The target is the protein translation factor SUI1 homolog from Thermoplasma volcanium: MKDKNFTGMPKELQPWEGFGREAQAVKIVVDKRRYGKFVTIIEGIDPKIEDIEKIAKELKKKVASGGTVKEGRIIELQGDHRQEVKKFLEDMGFKVSVEQ

The starting binder is a nanobody (VHH): EVQLLESGGGLVQPGGSLRLSCAASGFTVLYSSMSWVRQAPGKGPEWVSGIGPISDTAYYADSVQGRFTISRDNSKNTLYLQMNSLRAEDTAVYYCARRERREDESTGETYYTYSRGQGTLVTVSS

Predicted structure:
């Protein structure tokens, strides 16, 4: 059976239905720290729209790793999780790029 | 398999209240863009309320603002719509809808599609 979409339903139900995520230019950077350790850094999530702490919590659960939020807007995760994080954030509607 | 099961509808007097539930399976409500949509007899569907993935920010159509509250219980994977101060014009079948991001196989372009349950009837009548 085909998908049961509402007849006449617009592609976007509302411009404000959390959909500002595609306008957020989220960037993932992996940084090499002391002793060969890596940190995955996520920037560009707008704290005026998003609950950064809650997103960080779910990311930590997804990658089974520690992490912290810095300056109320930057998420750092222990280890190199760039591809898994990219997929997770894209599935939540963010436009994501991975640097270097 | 994705399933959405709406419940809690019924007959209520103007000024009354109802709470609708949407039990979901096959996906995680917390990670999904979820909406309530209603369809009155003889009319097209009307978006009522929505909540985005990993967000506490709720959105409402002007017609229900201040009267309806969308929420979710992540431990039960369930979406709710608390409806207060009900009016005759709120009479409709109410659907729980999930927005899915899809990619067109031939062009690679992304687009959105929606799935919904069977709906639950709310009748507001004196």

The site combines a target loop carrying M9, L13, W16 and F19 with a helical surface that includes R21, E22, K54, I55, E58, F88 and M92. The nanobody's framework lies against the loop, CDR1 and CDR2 cover much of the helical surface, and CDR3 reaches both. Numbering is sequential along each chain and follows no antibody scheme. All structures and outcomes here come from computational predictions of the interface, not from measurement. Each trial changes the best design so far, called the template.

## Trial 1: position 55

Swapping S to K at position 55 reduces predicted binding. This CDR2 serine only grazes target R21, and the lysine variant cannot be placed reliably. A long, positive side chain may be unwelcome beside that arginine.

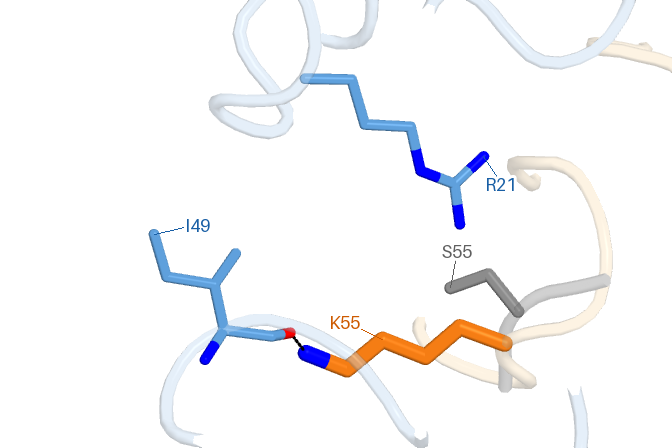
S to K at position 55, with the old side chain gray, the new one orange, and target R21 and I49 blue. The close-ups each come from a single predicted structure, whose polar contacts are dashed; the text follows the consensus of the predictions, so the two can differ.

## Trial 2: position 50

G to Y at position 50 slightly underperforms in silico. The CDR2 glycine has no consistent target contact, and tyrosine leaves the binding mode uncertain, perhaps because the ring lacks room.

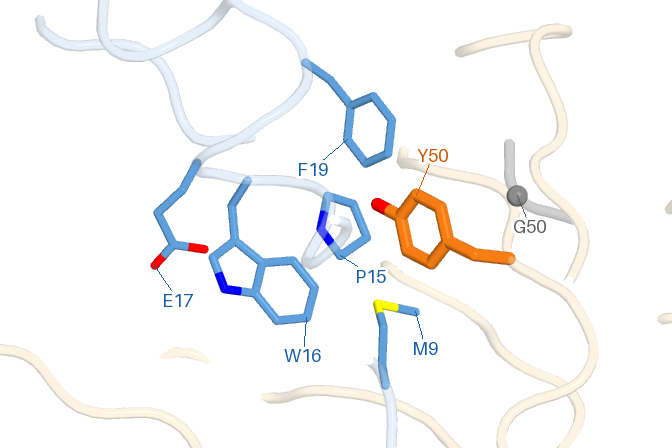
G to Y at position 50, with target W16, E17 and F19.

## Trial 3: position 53

With P to V at position 53, the modelled interface deteriorates. This CDR2 proline rests against target M92 while its backbone hydrogen-bonds to target R21. Valine yields no dependable complex, suggesting that proline's rigidity helps shape the loop.

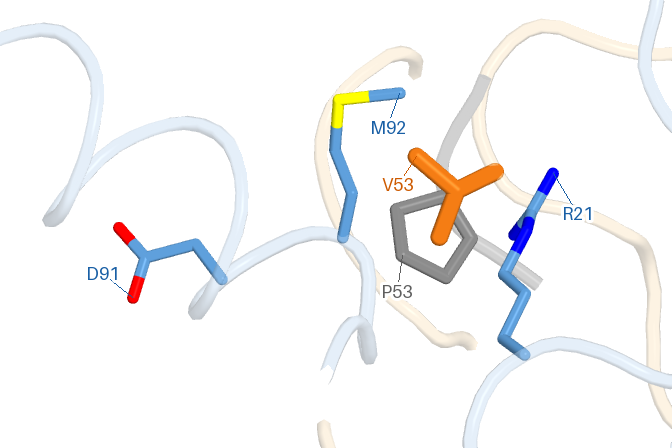
P to V at position 53, with target R21, D91 and M92.

## Trial 4: positions 30 and 33

L to F at position 30 with S to Q at position 33 is expected to reduce affinity. In CDR1, L30 leans on target E58 and S33 skims target E17. The variant has no trustworthy placement on the target, and neither swap can be blamed separately.

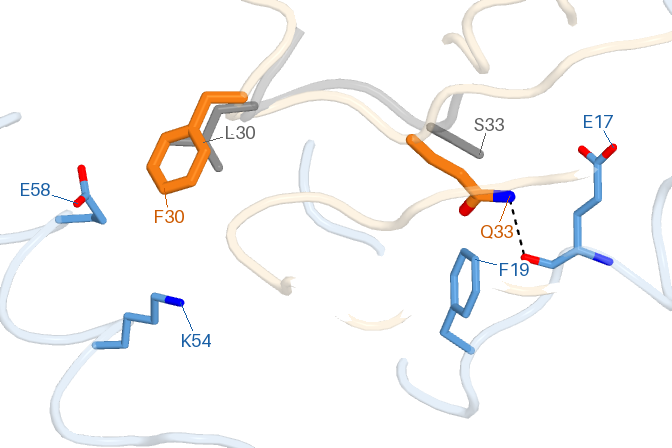
L to F at position 30 and S to Q at position 33, with target E17, F19 and E58.

## Trial 5: position 52

G to L at position 52 improves predicted binding. Glycine offers no lasting contact from this CDR2 position, whereas leucine meets target W16 and R21, plausibly filling space beside the indole and the arginine's hydrocarbon stem. Binder S33, Y59 and R101 also gain packing with target W16, F19 and E90, respectively. L52 joins the template.

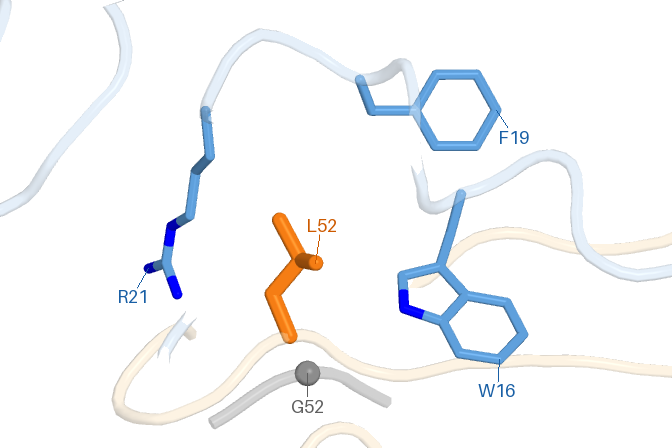
G to L at position 52, with target W16, F19 and R21.

## Trial 6: positions 101 and 114

R to G at position 101 with Y to V at position 114 underperforms in silico. In CDR3, R101 forms a salt bridge with target E90, while Y114 covers target F6, M9 and Q14 and hydrogen-bonds to the last. No reliable complex emerges, and losing either the charge or the ring could be responsible.

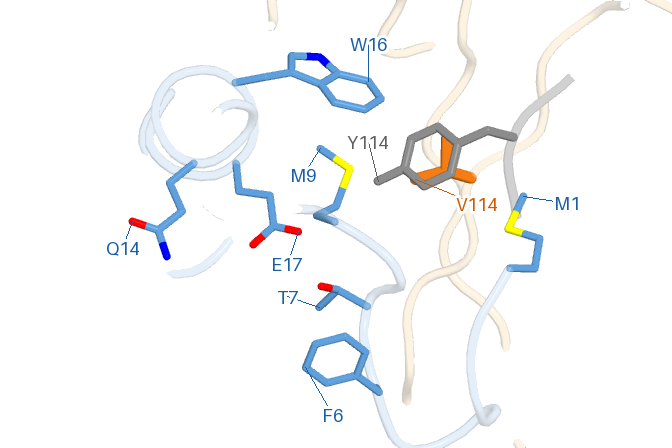
Y to V at position 114, with target F6, M9 and Q14.

## Trial 7: position 59

Y to F at position 59 is expected to enhance affinity. Either ring at this CDR2 position contacts target W16 and F19, so the benefit may be indirect. Binder S55 gains hydrogen bonds to target E50 and the D51 backbone, and binder P53 adds packing with target R21, although L52 loses target W16. F59 is carried forward.

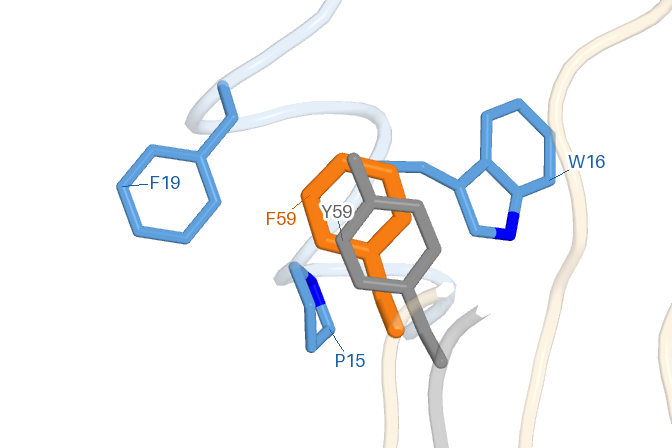
Y to F at position 59, with target P15, W16 and F19.

## Trial 8: position 54

After I to L at position 54, predicted binding is reduced. The CDR2 isoleucine nestles among target K54, I55, E58, F88 and M92. Leucine loses the first two and the binder shifts. The side chains are equal in size, so this patch seems to prefer isoleucine's branching.

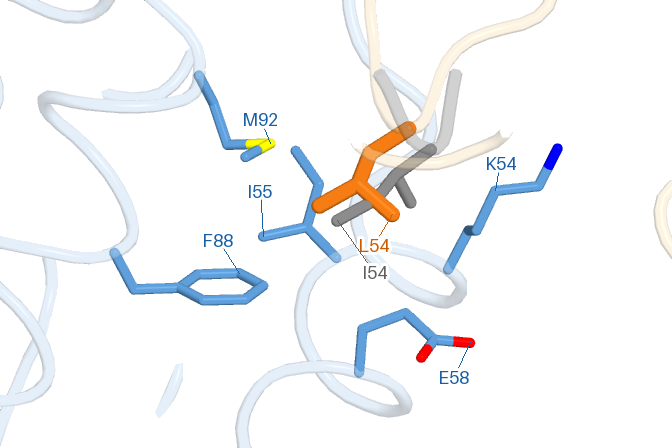
I to L at position 54, with target K54, I55, E58, F88 and M92.

## Trial 9: position 102

R to Y at position 102 leaves predicted binding essentially unchanged. Neither side chain engages the target consistently from this CDR3 position. The binder moves and trades contacts elsewhere, and the template keeps arginine.

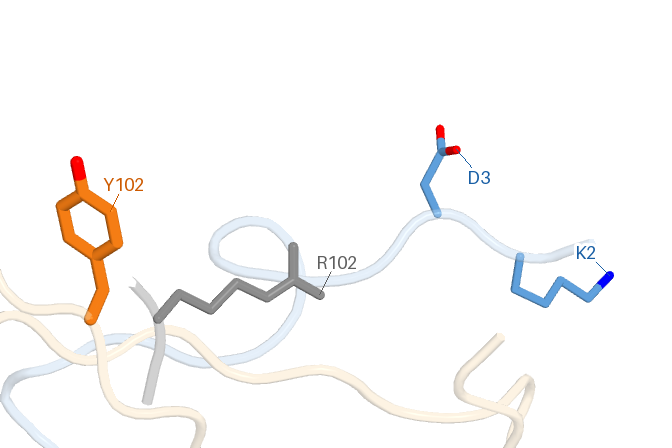
R to Y at position 102, with target K2 and D3.

## Trial 10: positions 30 and 33

L to F at position 30 with S to Q at position 33 now outperforms the template in silico. F30 presses against target E58, which leucine by now only brushes, and residue 33 moves from target W16 to F19. Binder W47 and L52 also reach F19, and Y31 gains target M92. Both swaps are kept, with their separate contributions unknown. The contrast with trial 4 suggests that the pair depends on L52, F59 or both.

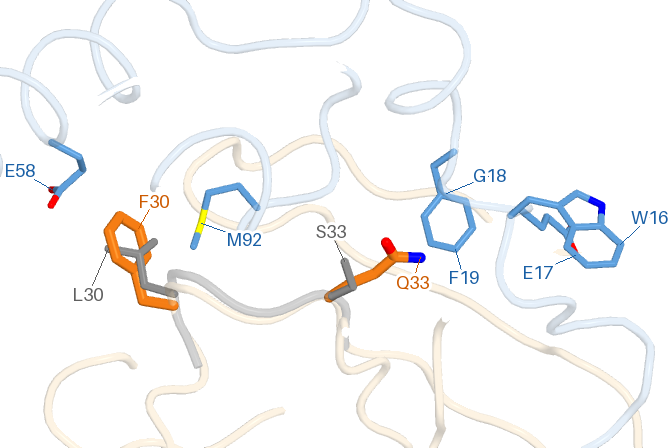
L to F at position 30 and S to Q at position 33, with target W16, F19 and E58.

## Trial 11: position 112

With Y to M at position 112, the modelled interface deteriorates sharply. The CDR3 tyrosine hydrogen-bonds to target E22. Methionine has no side-chain donor and makes only glancing contact with target P15, E22 and G93. The binder shifts, and its framework W47 loses target L13 and F19.

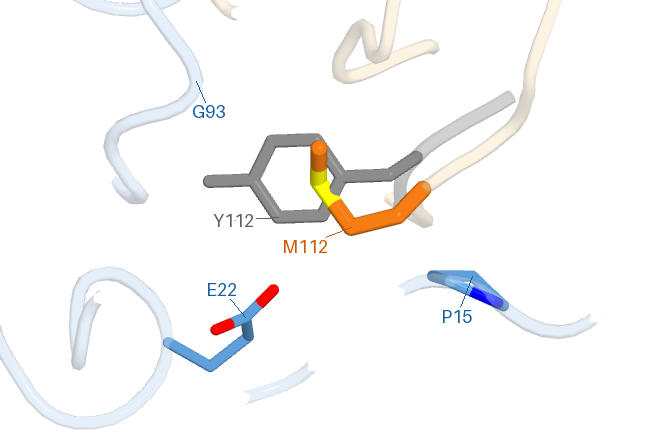
Y to M at position 112, with the old binder overlaid on the new pose beside target P15, E22 and G93.

## Trial 12: position 55

On this template, S to K at position 55 greatly reduces predicted binding. Serine now hydrogen-bonds to target E50 and the D51 backbone. Lysine gives no convincing placement despite those acidic neighbours, so a short reach probably matters more than opposite charge.

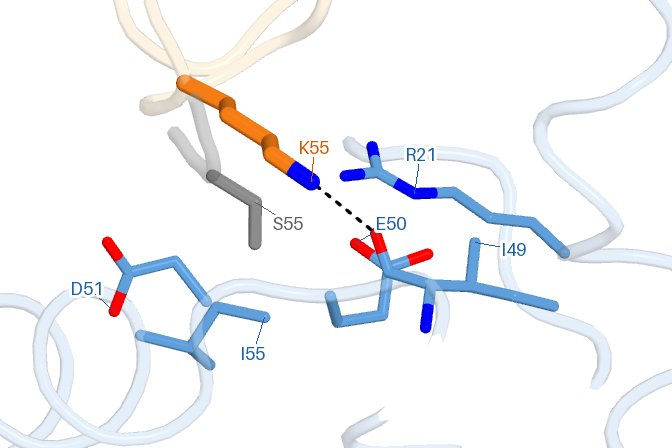
S to K at position 55, with target R21, E50 and D51.

## Trial 13: position 52

L to I at position 52 performs about the same in silico. Both isomers contact target F19 and R21. Binder R99 gains a salt bridge to target E17, while Y114 loses packing with target M9 and L13, changes that may offset each other. Leucine stays.

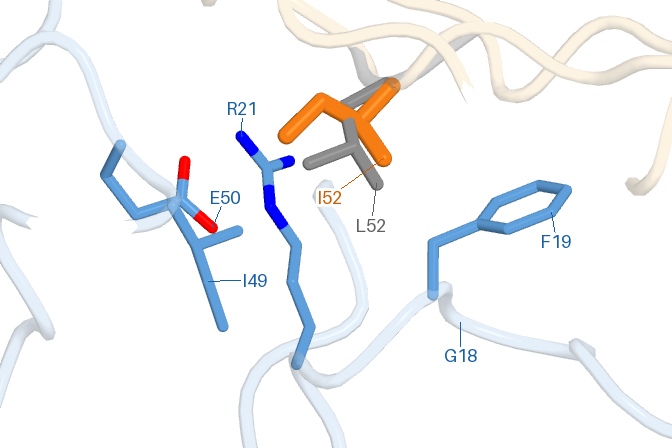
L to I at position 52, with target F19 and R21.

## Trial 14: positions 53 and 56

P to Y at position 53 with D to Y at position 56 is expected to reduce affinity substantially. The pair removes the proline lying against target R21 and M92, along with the aspartate's salt bridge to target K54. The complex becomes uncertain, and either loss, or the added bulk in CDR2, could explain the result.

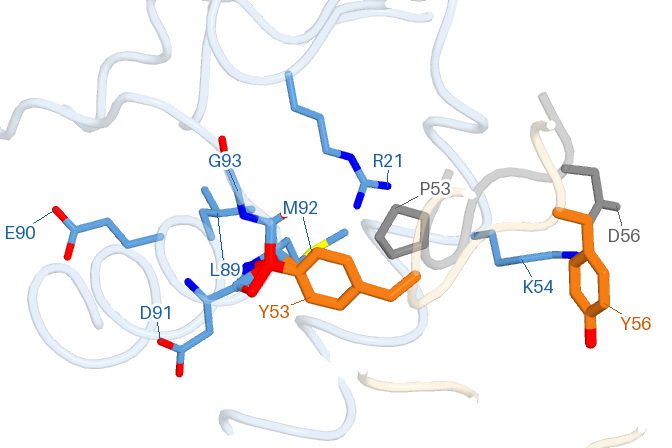
P to Y at position 53 and D to Y at position 56, with target R21, K54 and M92.

## Trial 15: position 112

Y to R at position 112 underperforms in silico. Arginine replaces the hydrogen bond to target E22 with a salt bridge, but the binder moves, and its W47 and L52 both lose target F19. Keeping a polar link to E22 may be why arginine costs less than methionine.

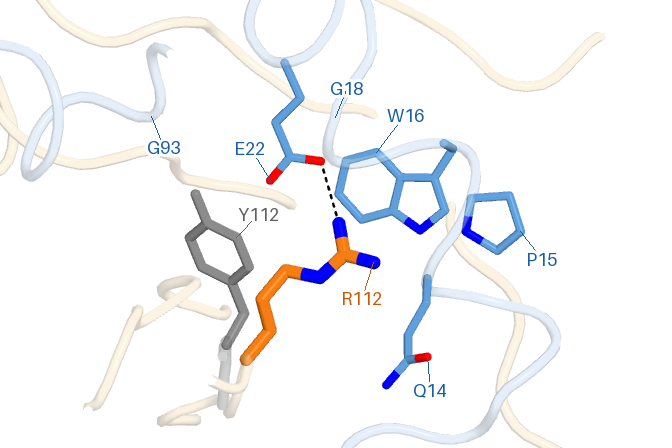
Y to R at position 112, with target P15, W16 and E22.

## Trial 16: position 55

S to N at position 55 reduces predicted binding. Asparagine retains the hydrogen bond to target E50 but loses the packing there and the bond to the target D51 backbone as the binder shifts. Even this modestly larger side chain appears to fit less well.

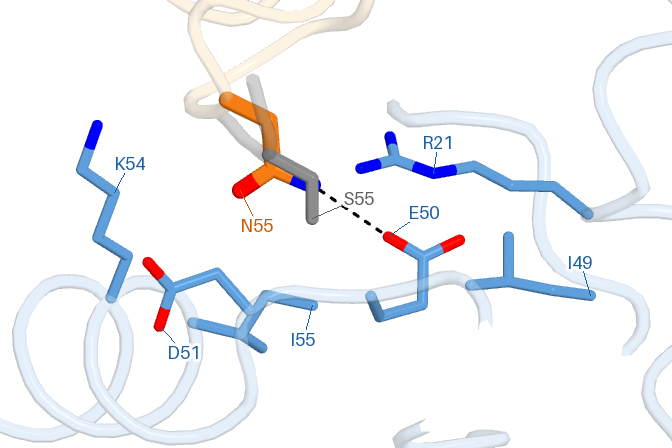
S to N at position 55, with target E50 and D51.

## Trial 17: positions 33 and 112

Q to L at position 33 with Y to S at position 112 underperforms by a wide margin in silico. In a shifted complex, residue 33 trades target F19 for W16 and M92, and serine loses the hydrogen bond to target E22. This fits the other swaps at 112, though leucine may contribute too.

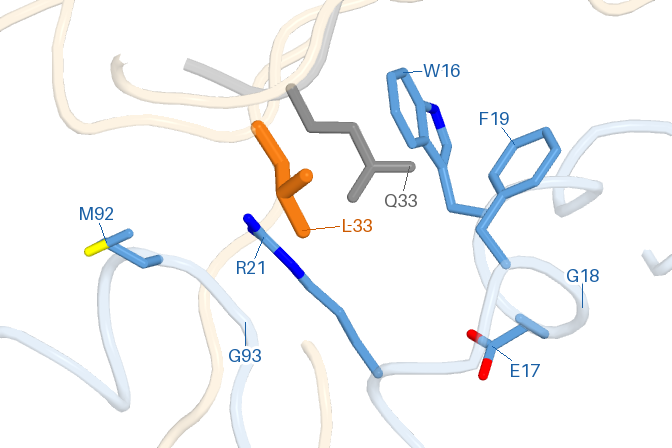
Q to L at position 33, with target W16, F19 and M92.

## Trial 18: positions 52 and 107

With L to I at position 52 and T to S at position 107, predicted binding is about unchanged. The binder repositions, and isoleucine meets target W16 instead of F19 and R21. Neither residue at 107, in CDR3, holds a target contact. The template takes neither swap.

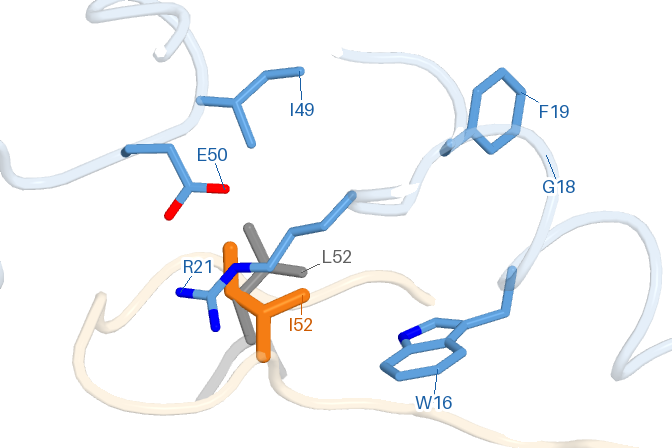
L to I at position 52, with target W16, F19 and R21.

## Trial 19: position 59

F to Y at position 59 roughly matches the template in silico. Tyrosine keeps the ring contact with target F19 and adds a hydrogen bond to its backbone, while framework contacts reshuffle. The contacts do not explain why phenylalanine's advantage from trial 7 disappears. F59 stays.

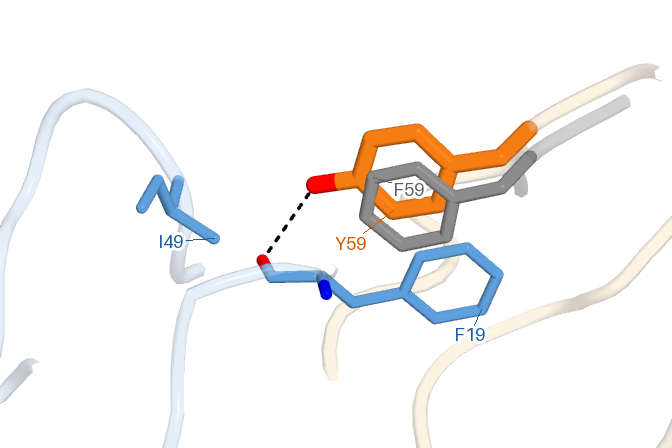
F to Y at position 59, with target F19 and I49.

## What the predictions favor

The best design overall is: EVQLLESGGGLVQPGGSLRLSCAASGFTVFYSQMSWVRQAPGKGPEWVSGILPISDTAFYADSVQGRFTISRDNSKNTLYLQMNSLRAEDTAVYYCARRERREDESTGETYYTYSRGQGTLVTVSS

It carries F30, Q33, L52 and F59 and far outperforms the starting nanobody in silico, although its interface is predicted with only moderate confidence.

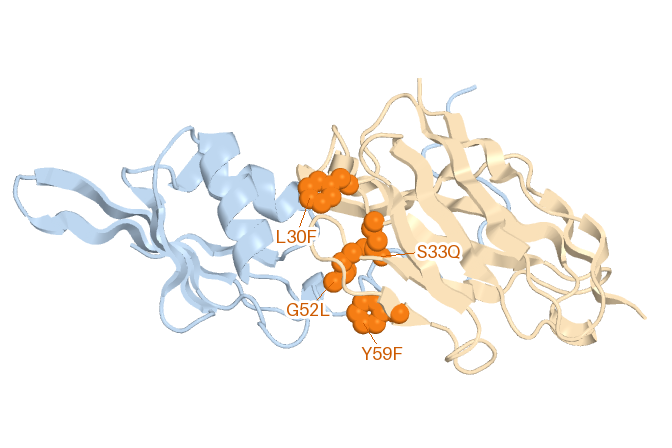
The final complex, with the target pale blue, the binder pale orange and side chains that differ from the start as orange spheres.

The predictions favor a binder that surrounds target F19 with W47, Q33, an aliphatic residue at 52 (leucine or isoleucine) and an aromatic one at 59 (phenylalanine or, in the final setting, tyrosine). Q33 is supported only together with F30, which contacts target E58, and only after the CDR2 swaps. Binder V37, P45 and Y114 cover the target loop from M9 to L13.

On the helical side, the models prefer rigid P53 against target R21 and M92, beta-branched I54 in the patch around target F88, and small, polar S55 beside target E50 and D51. They also favor tyrosine at 112 as a hydrogen-bond partner for target E22. The salt bridges from binder D56 to target K54 and from binder R101 to target E90 look worth keeping, though neither is tested alone.

The swaps at 102 and 107 make little predicted difference. What the models argue against is added bulk at 55 or, more mildly, at 50, a changed shape at 53 or 54, and any loss of the polar contact from 112.